# Designing a minibinder against a Hahella Knr4/Smi1-like protein

A phenylalanine in a surface loop was the landmark of this site on a Knr4/Smi1-like domain-containing protein from Hahella. The starting design, a helical minibinder of 71 residues, laid its first two helices around that ring and across a neighbouring stretch of leucines, aromatics and glutamates. All structures here were modelled, and the effect of each sequence change was computed rather than measured.

Target sequence: MSKPADFIQKWREQGHPFHPPATVDAVKHTFSHCGLHATQDILEFYLACDGMSDFGAGLIRFWPLAEIAARAPDRSKYGVLFADYLLESELYRLKPKDEYTTLVYRDYFGGSEPQLVSQSLGEFLQRVDTENL

Starting binder: SSEEEEKKREQILIMQKLQELADMIEATEDKDELRRIREVFERVVDILRENGDPEALEFVEELEERLKDVN

The binder's Leu21, Met24, Glu33, Arg36, Ile37 and Val40 surrounded the landmark, target Phe109. In the middle of the site, binder Ile14, Val44 and Ile47 covered a hydrophobic patch formed by target Phe55, Leu86 and Leu87, while binder Lys17 made a salt bridge with target Glu90. The beginning of helix 1 ran past target Leu59 and Glu131. Each round applied its swaps to the running best and was compared with it.

## The Phe109 loop and the hydrophobic patch

Round 1 built the M24F and E33K variant from the starting design, and it was predicted to be much the weaker binder. On the binder's helix 1, Met24 had rested against target Phe109, whereas Phe24 met Tyr108 and Gly110 instead. On helix 2, Glu33 had touched Phe109 and hydrogen-bonded to the backbone of Gly110, but Lys33 only grazed the loop. New contacts elsewhere, including a salt bridge from binder Arg36 to target Glu88, did not compensate. Loosening the hold on Phe109 from both sides may explain the loss, though neither swap was tested alone.

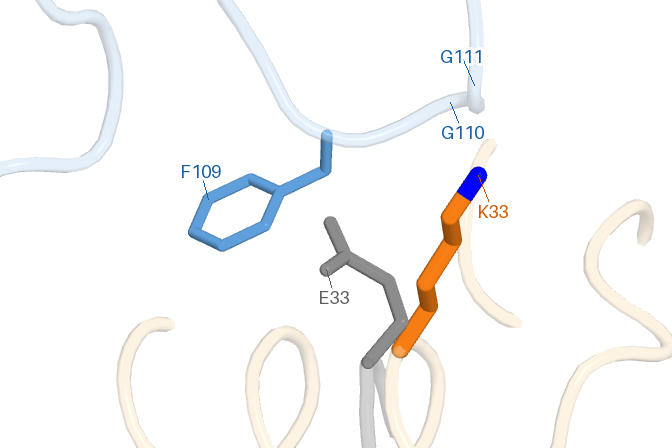
E33K beside target Phe109, Gly110 and Gly111, with the old side chain in gray, the new one in orange and target residues in blue. Each close-up shows one of several predicted models, with close polar atoms joined by dashes; some don't hold up in repeat predictions, and the text doesn't count them.

In round 2, with R36H and V40I, predicted affinity fell. Both positions lay on helix 2, and His36 still met target Phe109 as arginine had. Ile40 kept valine's contacts with target Ser89 and Phe109 but lost Glu88, and binder Glu33 gave up its hydrogen bond to Gly110. Isoleucine's extra carbon may have fitted poorly in a space that suited valine.

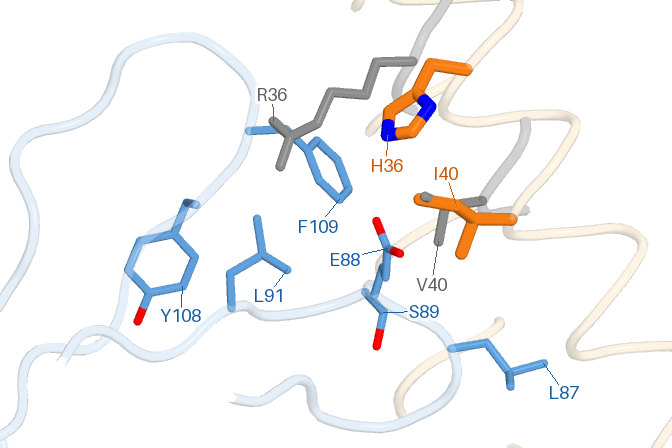
V40I and R36H near target Glu88, Ser89 and Phe109.

Round 3 combined L13K and I47F, and the computed strength of binding grew. On helix 1, Leu13 had leaned on target Leu59, while Lys13 formed a salt bridge with Glu131. On helix 2, Phe47 covered target Phe55 and Leu87 as isoleucine had, but with a broader, aromatic surface. Either the charge pair or the ring could have helped. The variant became the running best, in which binder Met24 only brushed Phe109.

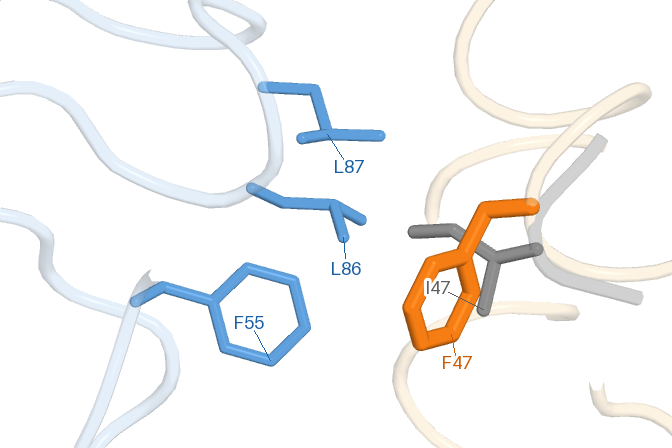
I47F beside target Phe55, Leu86 and Leu87.

Round 4 tried M24R and E33D, and the predicted verdict was inconsequential. The binder's Arg24 replaced methionine's faint contact with hydrogen bonds to the backbone of target Tyr108 and Phe109. The shorter Asp33 lay against Gly110 rather than Phe109. Arginine is well suited to reaching backbone carbonyls, but this exchange of contacts brought no net gain, and the pair was set aside.

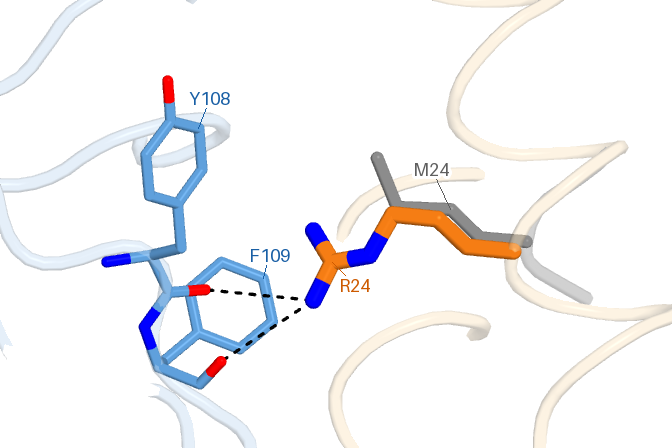
M24R next to target Tyr108 and Phe109.

In round 5, I12L with R36H weakened modelled binding. Binder position 12, on helix 1, had no lasting contact with the target as either residue, and His36 again stayed against target Phe109. The contacts did not explain the drop. Since R36H had also appeared in round 2, losing arginine's reach and charge near target Glu88 was a possible cause, though an unproven one.

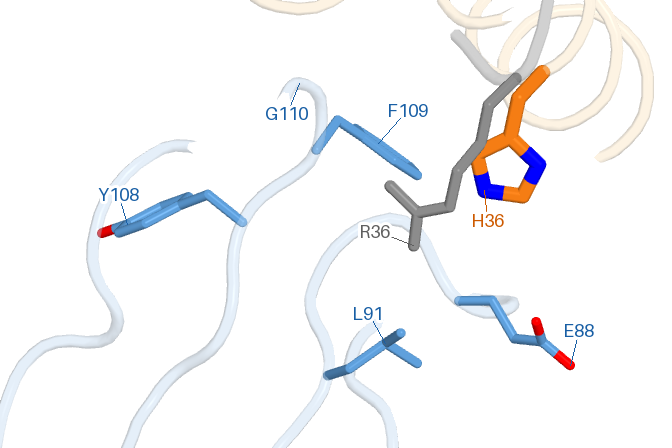
R36H among target Glu88, Leu91, Tyr108 and Phe109.

Round 6 made the E33D and V40I variant, which was predicted to be the weaker binder. The binder's Asp33 left target Phe109 and only skimmed Gly110, while Ile40 once more lost the contact with Glu88. E33D had been tolerated alongside M24R, and V40I had now accompanied two losses, so the larger side chain at 40 was the likelier cause.

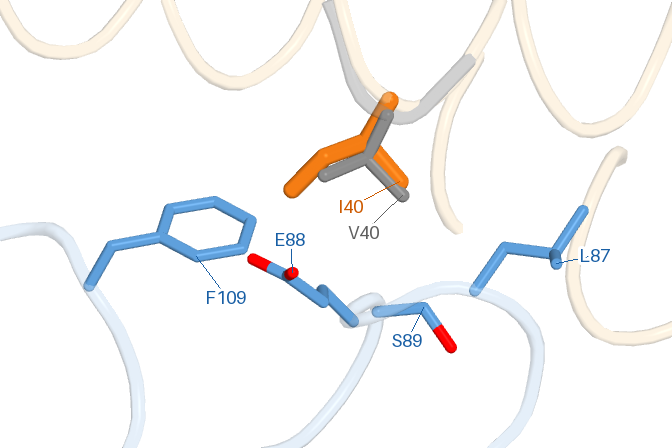
V40I facing target Leu87, Glu88, Ser89 and Phe109.

For round 7's Q16A and M24R variant, computed affinity stayed level. Neither glutamine nor alanine at binder position 16, on helix 1, engaged the target consistently. Arg24 hydrogen-bonded to the backbone of target Tyr108, where methionine had only brushed Phe109. An exposed hydrogen bond competes with water, which may be why it added so little. The running best stood.

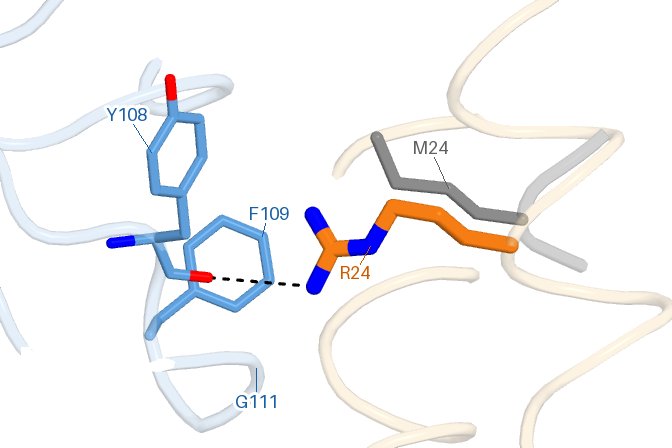
M24R near target Tyr108, Phe109 and Gly111.

## The Glu131 edge and the Phe109 loop

Round 8 paired E10D with M24R, and the predicted strength of binding persisted. On the binder's helix 1, Asp10 kept glutamate's contact with target Leu59 but put its negative charge near Glu131. Arg24 bonded to the backbone of Phe109 this time. The two effects may have cancelled, or both may have been small, and neither swap was adopted.

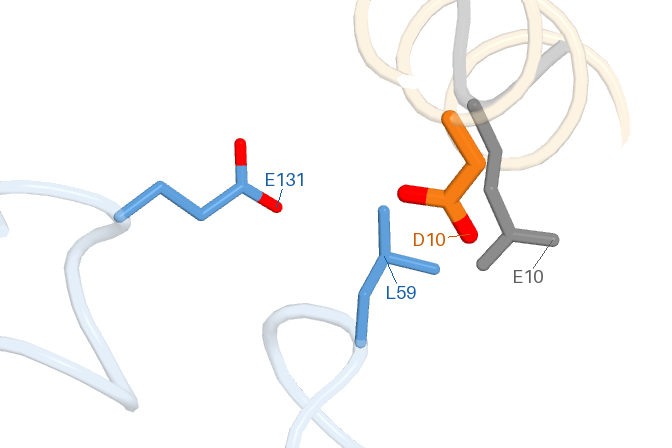
E10D beside target Leu59 and Glu131.

Round 9 brought together E10D, R36H and N51M, and the modelled effect was again negligible. Binder Asp10 still touched target Leu59 close to Glu131, His36 stayed on Phe109, and position 51 on helix 2 remained clear of the target. Elsewhere, binder Lys13 gained contact with Leu59 while Arg43 stopped resting against Leu87. Any cost of histidine at 36 therefore seemed to depend on the accompanying swaps. The running best was unchanged.

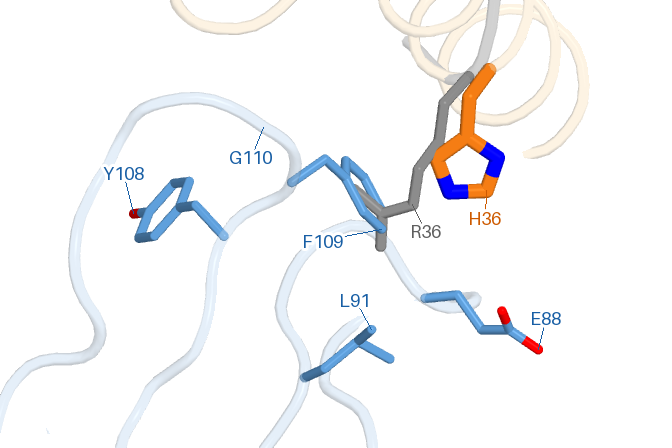
R36H with target Glu88, Tyr108, Phe109 and Gly110.

In round 10, R9I with K13Q had no appreciable effect on predicted binding. The binder's Arg9 and Lys13 had both formed salt bridges with target Glu131. Ile9 lost touch with the target, and Gln13 made only glancing contact with Leu59 and Glu131. The variant was not kept, but it suggested that these salt bridges were dispensable, and hinted that Phe47 had contributed to the gain in round 3.

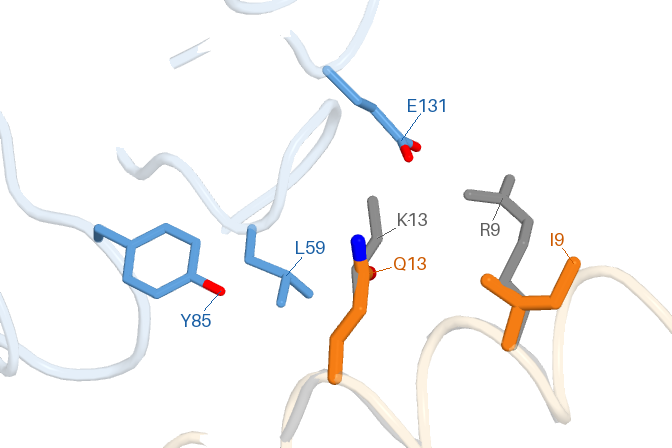
K13Q and R9I near target Leu59, Tyr85 and Glu131.

Round 11 built the M24R, E33D and A56G variant, and it was predicted to be the stronger binder. As in round 4, binder Arg24 bonded to the backbone of target Tyr108 and Phe109, and Asp33 moved from Phe109 to Gly110. Lys13 also picked up contact with target Leu59. The only difference in sequence from round 4 was A56G, on the binder's helix 3, which pointed to glycine as the deciding swap in this combination. Neither alanine nor glycine there held a contact with the target, so the effect was presumably indirect, perhaps through how the helices settled. All three swaps were carried forward.

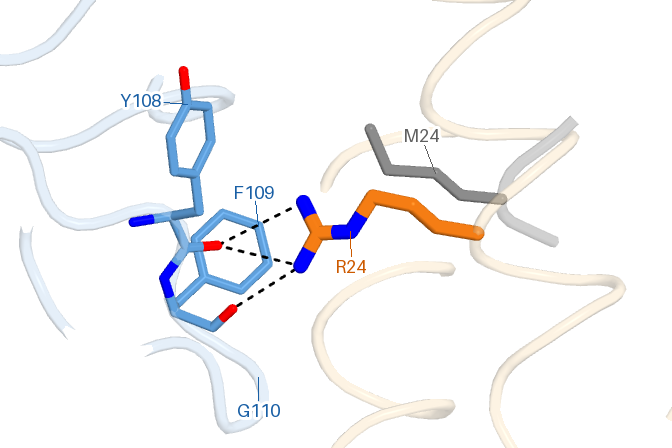
M24R alongside target Tyr108, Phe109 and Gly110.

With E6Q and E10D in round 12, predicted affinity rose. Near the start of the binder's helix 1, Glu6 had placed a negative charge close to target Glu131, and the neutral Gln6 hydrogen-bonded to it instead. Asp10 kept its contact with Leu59 while sitting near Glu131, and binder Arg43 again ceased to lean on Leu87. E10D had appeared in two level rounds, so turning repulsion into a hydrogen bond at position 6 was the more plausible source of the gain. Both swaps entered the running best.

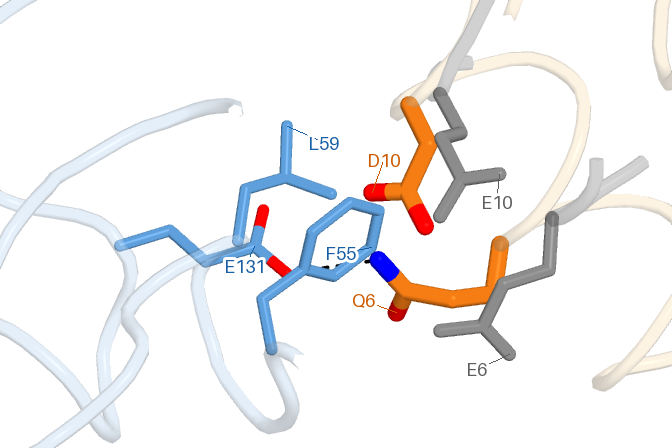
E10D and E6Q near target Phe55, Leu59 and Glu131.

Round 13 introduced R9G and D10A, and the computed strength of binding shrank sharply. The binder's Gly9 lost the salt bridge to target Glu131, Ala10 scarcely reached Leu59, and Gln6 lost its hydrogen bond as well. Isoleucine had been tolerated at position 9 in round 10, so the salt bridge alone was an unlikely explanation. Glycine may have loosened this turn of helix just as alanine withdrew its contact with Leu59.

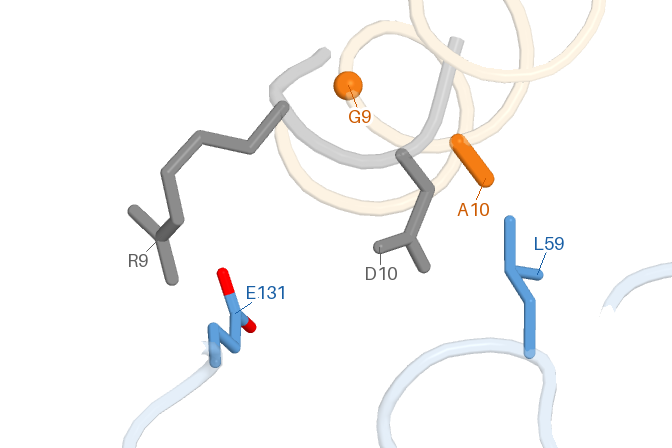
D10A and R9G opposite target Leu59 and Glu131.

## Along both helices, from Phe109 to Phe55

Round 14 tested R24D and I37L, and the predicted verdict was neutral. The binder's Asp24 gave up arginine's hydrogen bonds to target Tyr108 and Phe109 and kept no stable contact. On helix 2, Leu37 sat against Phe109, which isoleucine had by then only grazed. Closer packing may have offset the lost bonds, or those bonds may never have mattered much. The running best was retained.

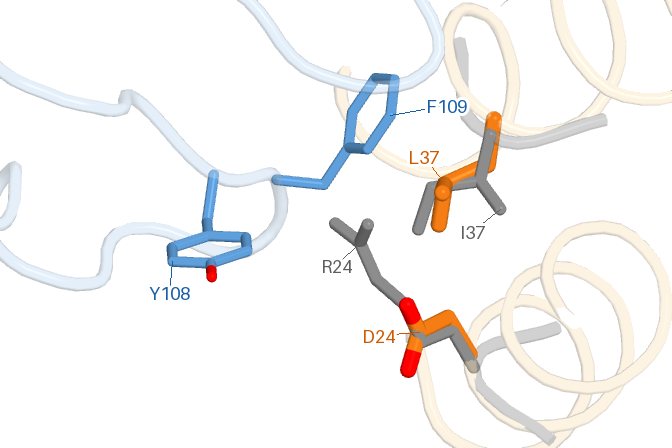
R24D and I37L around target Tyr108 and Phe109.

In round 15, L21D with R24W greatly weakened modelled binding. Binder Leu21, on helix 1, had lightly touched target Ser89, but neither Asp21 nor Trp24 engaged the target. Binder Lys17 also lost its packing against target Tyr85, Ser89 and Glu90. Round 14 had tolerated the loss of arginine's hydrogen bonds, so the likelier problems were a negative charge at a hydrophobic position facing an acidic surface, the bulk of tryptophan, or both.

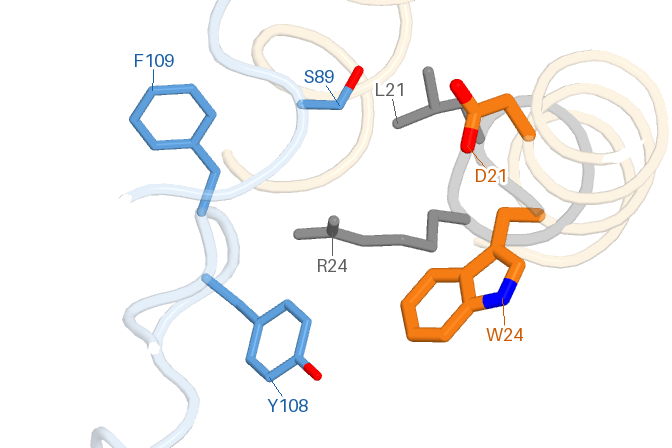
R24W and L21D near target Ser89, Tyr108 and Phe109.

Round 16 made the Q6K, R43K and F47L variant, predicted to be neither stronger nor weaker. The binder's Lys6 lost the hydrogen bond to target Glu131. On helix 2, Lys43 lay against target Leu87 instead of bonding to its backbone, and Leu47 still covered Phe55 and Leu87. Binder Arg24 also lost its bond to Tyr108, and Asp33 its contact with Gly110. The level result suggested that removing the acid at 6 mattered more than glutamine's hydrogen bond, and that 47 need not be aromatic. The swaps were not kept.

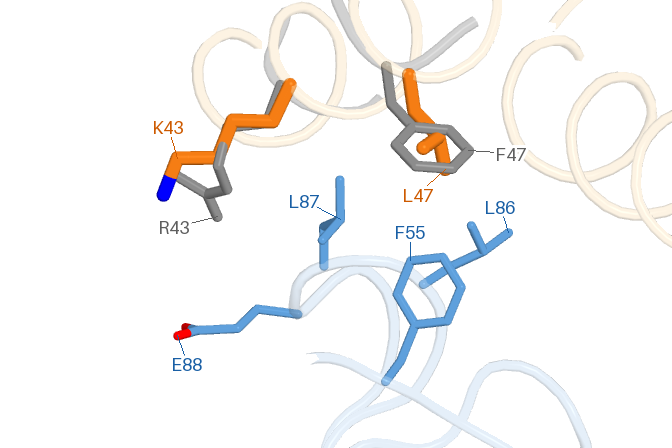
F47L and R43K beside target Phe55, Leu86, Leu87 and Glu88.

## The interface as a whole

The best design overall came from round 12 and carried E6Q, E10D, L13K, M24R, E33D, I47F and A56G. It was predicted to bind far better than the start, with a confidently modelled interface.

Final binder: SSEEEQKKRDQIKIMQKLQELADRIEATEDKDDLRRIREVFERVVDFLRENGDPEGLEFVEELEERLKDVN

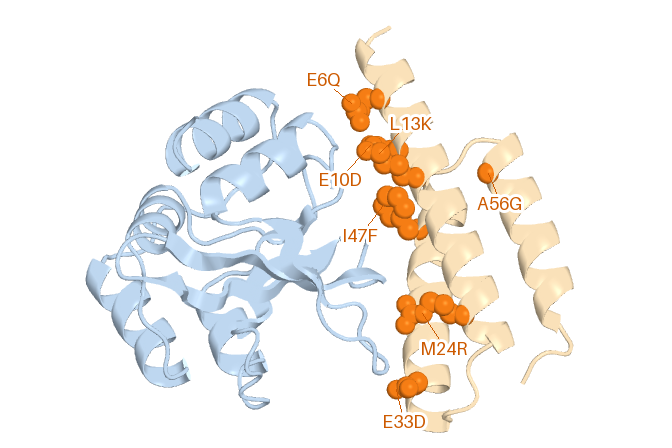
The final complex, with the target in pale blue, the binder in pale orange and side chains that differ from the start as orange spheres.

The predictions favored hydrophobic cover for target Phe55, Leu86 and Leu87, supplied by binder Ile14, Val44 and phenylalanine or leucine at 47. Beside it, binder Lys17 paired with target Glu90, although positions 14, 17 and 44 were never varied. Around target Phe109, the models preferred valine to isoleucine at binder position 40 and leaned toward arginine at 36, with an acidic residue at 33 and leucine at 21. Binder position 24 accepted methionine, arginine or aspartate.

Near target Glu131, the predictions favored a non-acidic residue at binder position 6, with aspartate or glutamate at 10 reaching target Leu59. Individual salt bridges and hydrogen bonds were often expendable, while glycine at binder position 56 appeared to help from outside the interface. The largest predicted losses all came from paired swaps, so the features to avoid remain suspects: a large aromatic at binder position 24, lysine at 33, aspartate at 21, and glycine at 9 together with alanine at 10.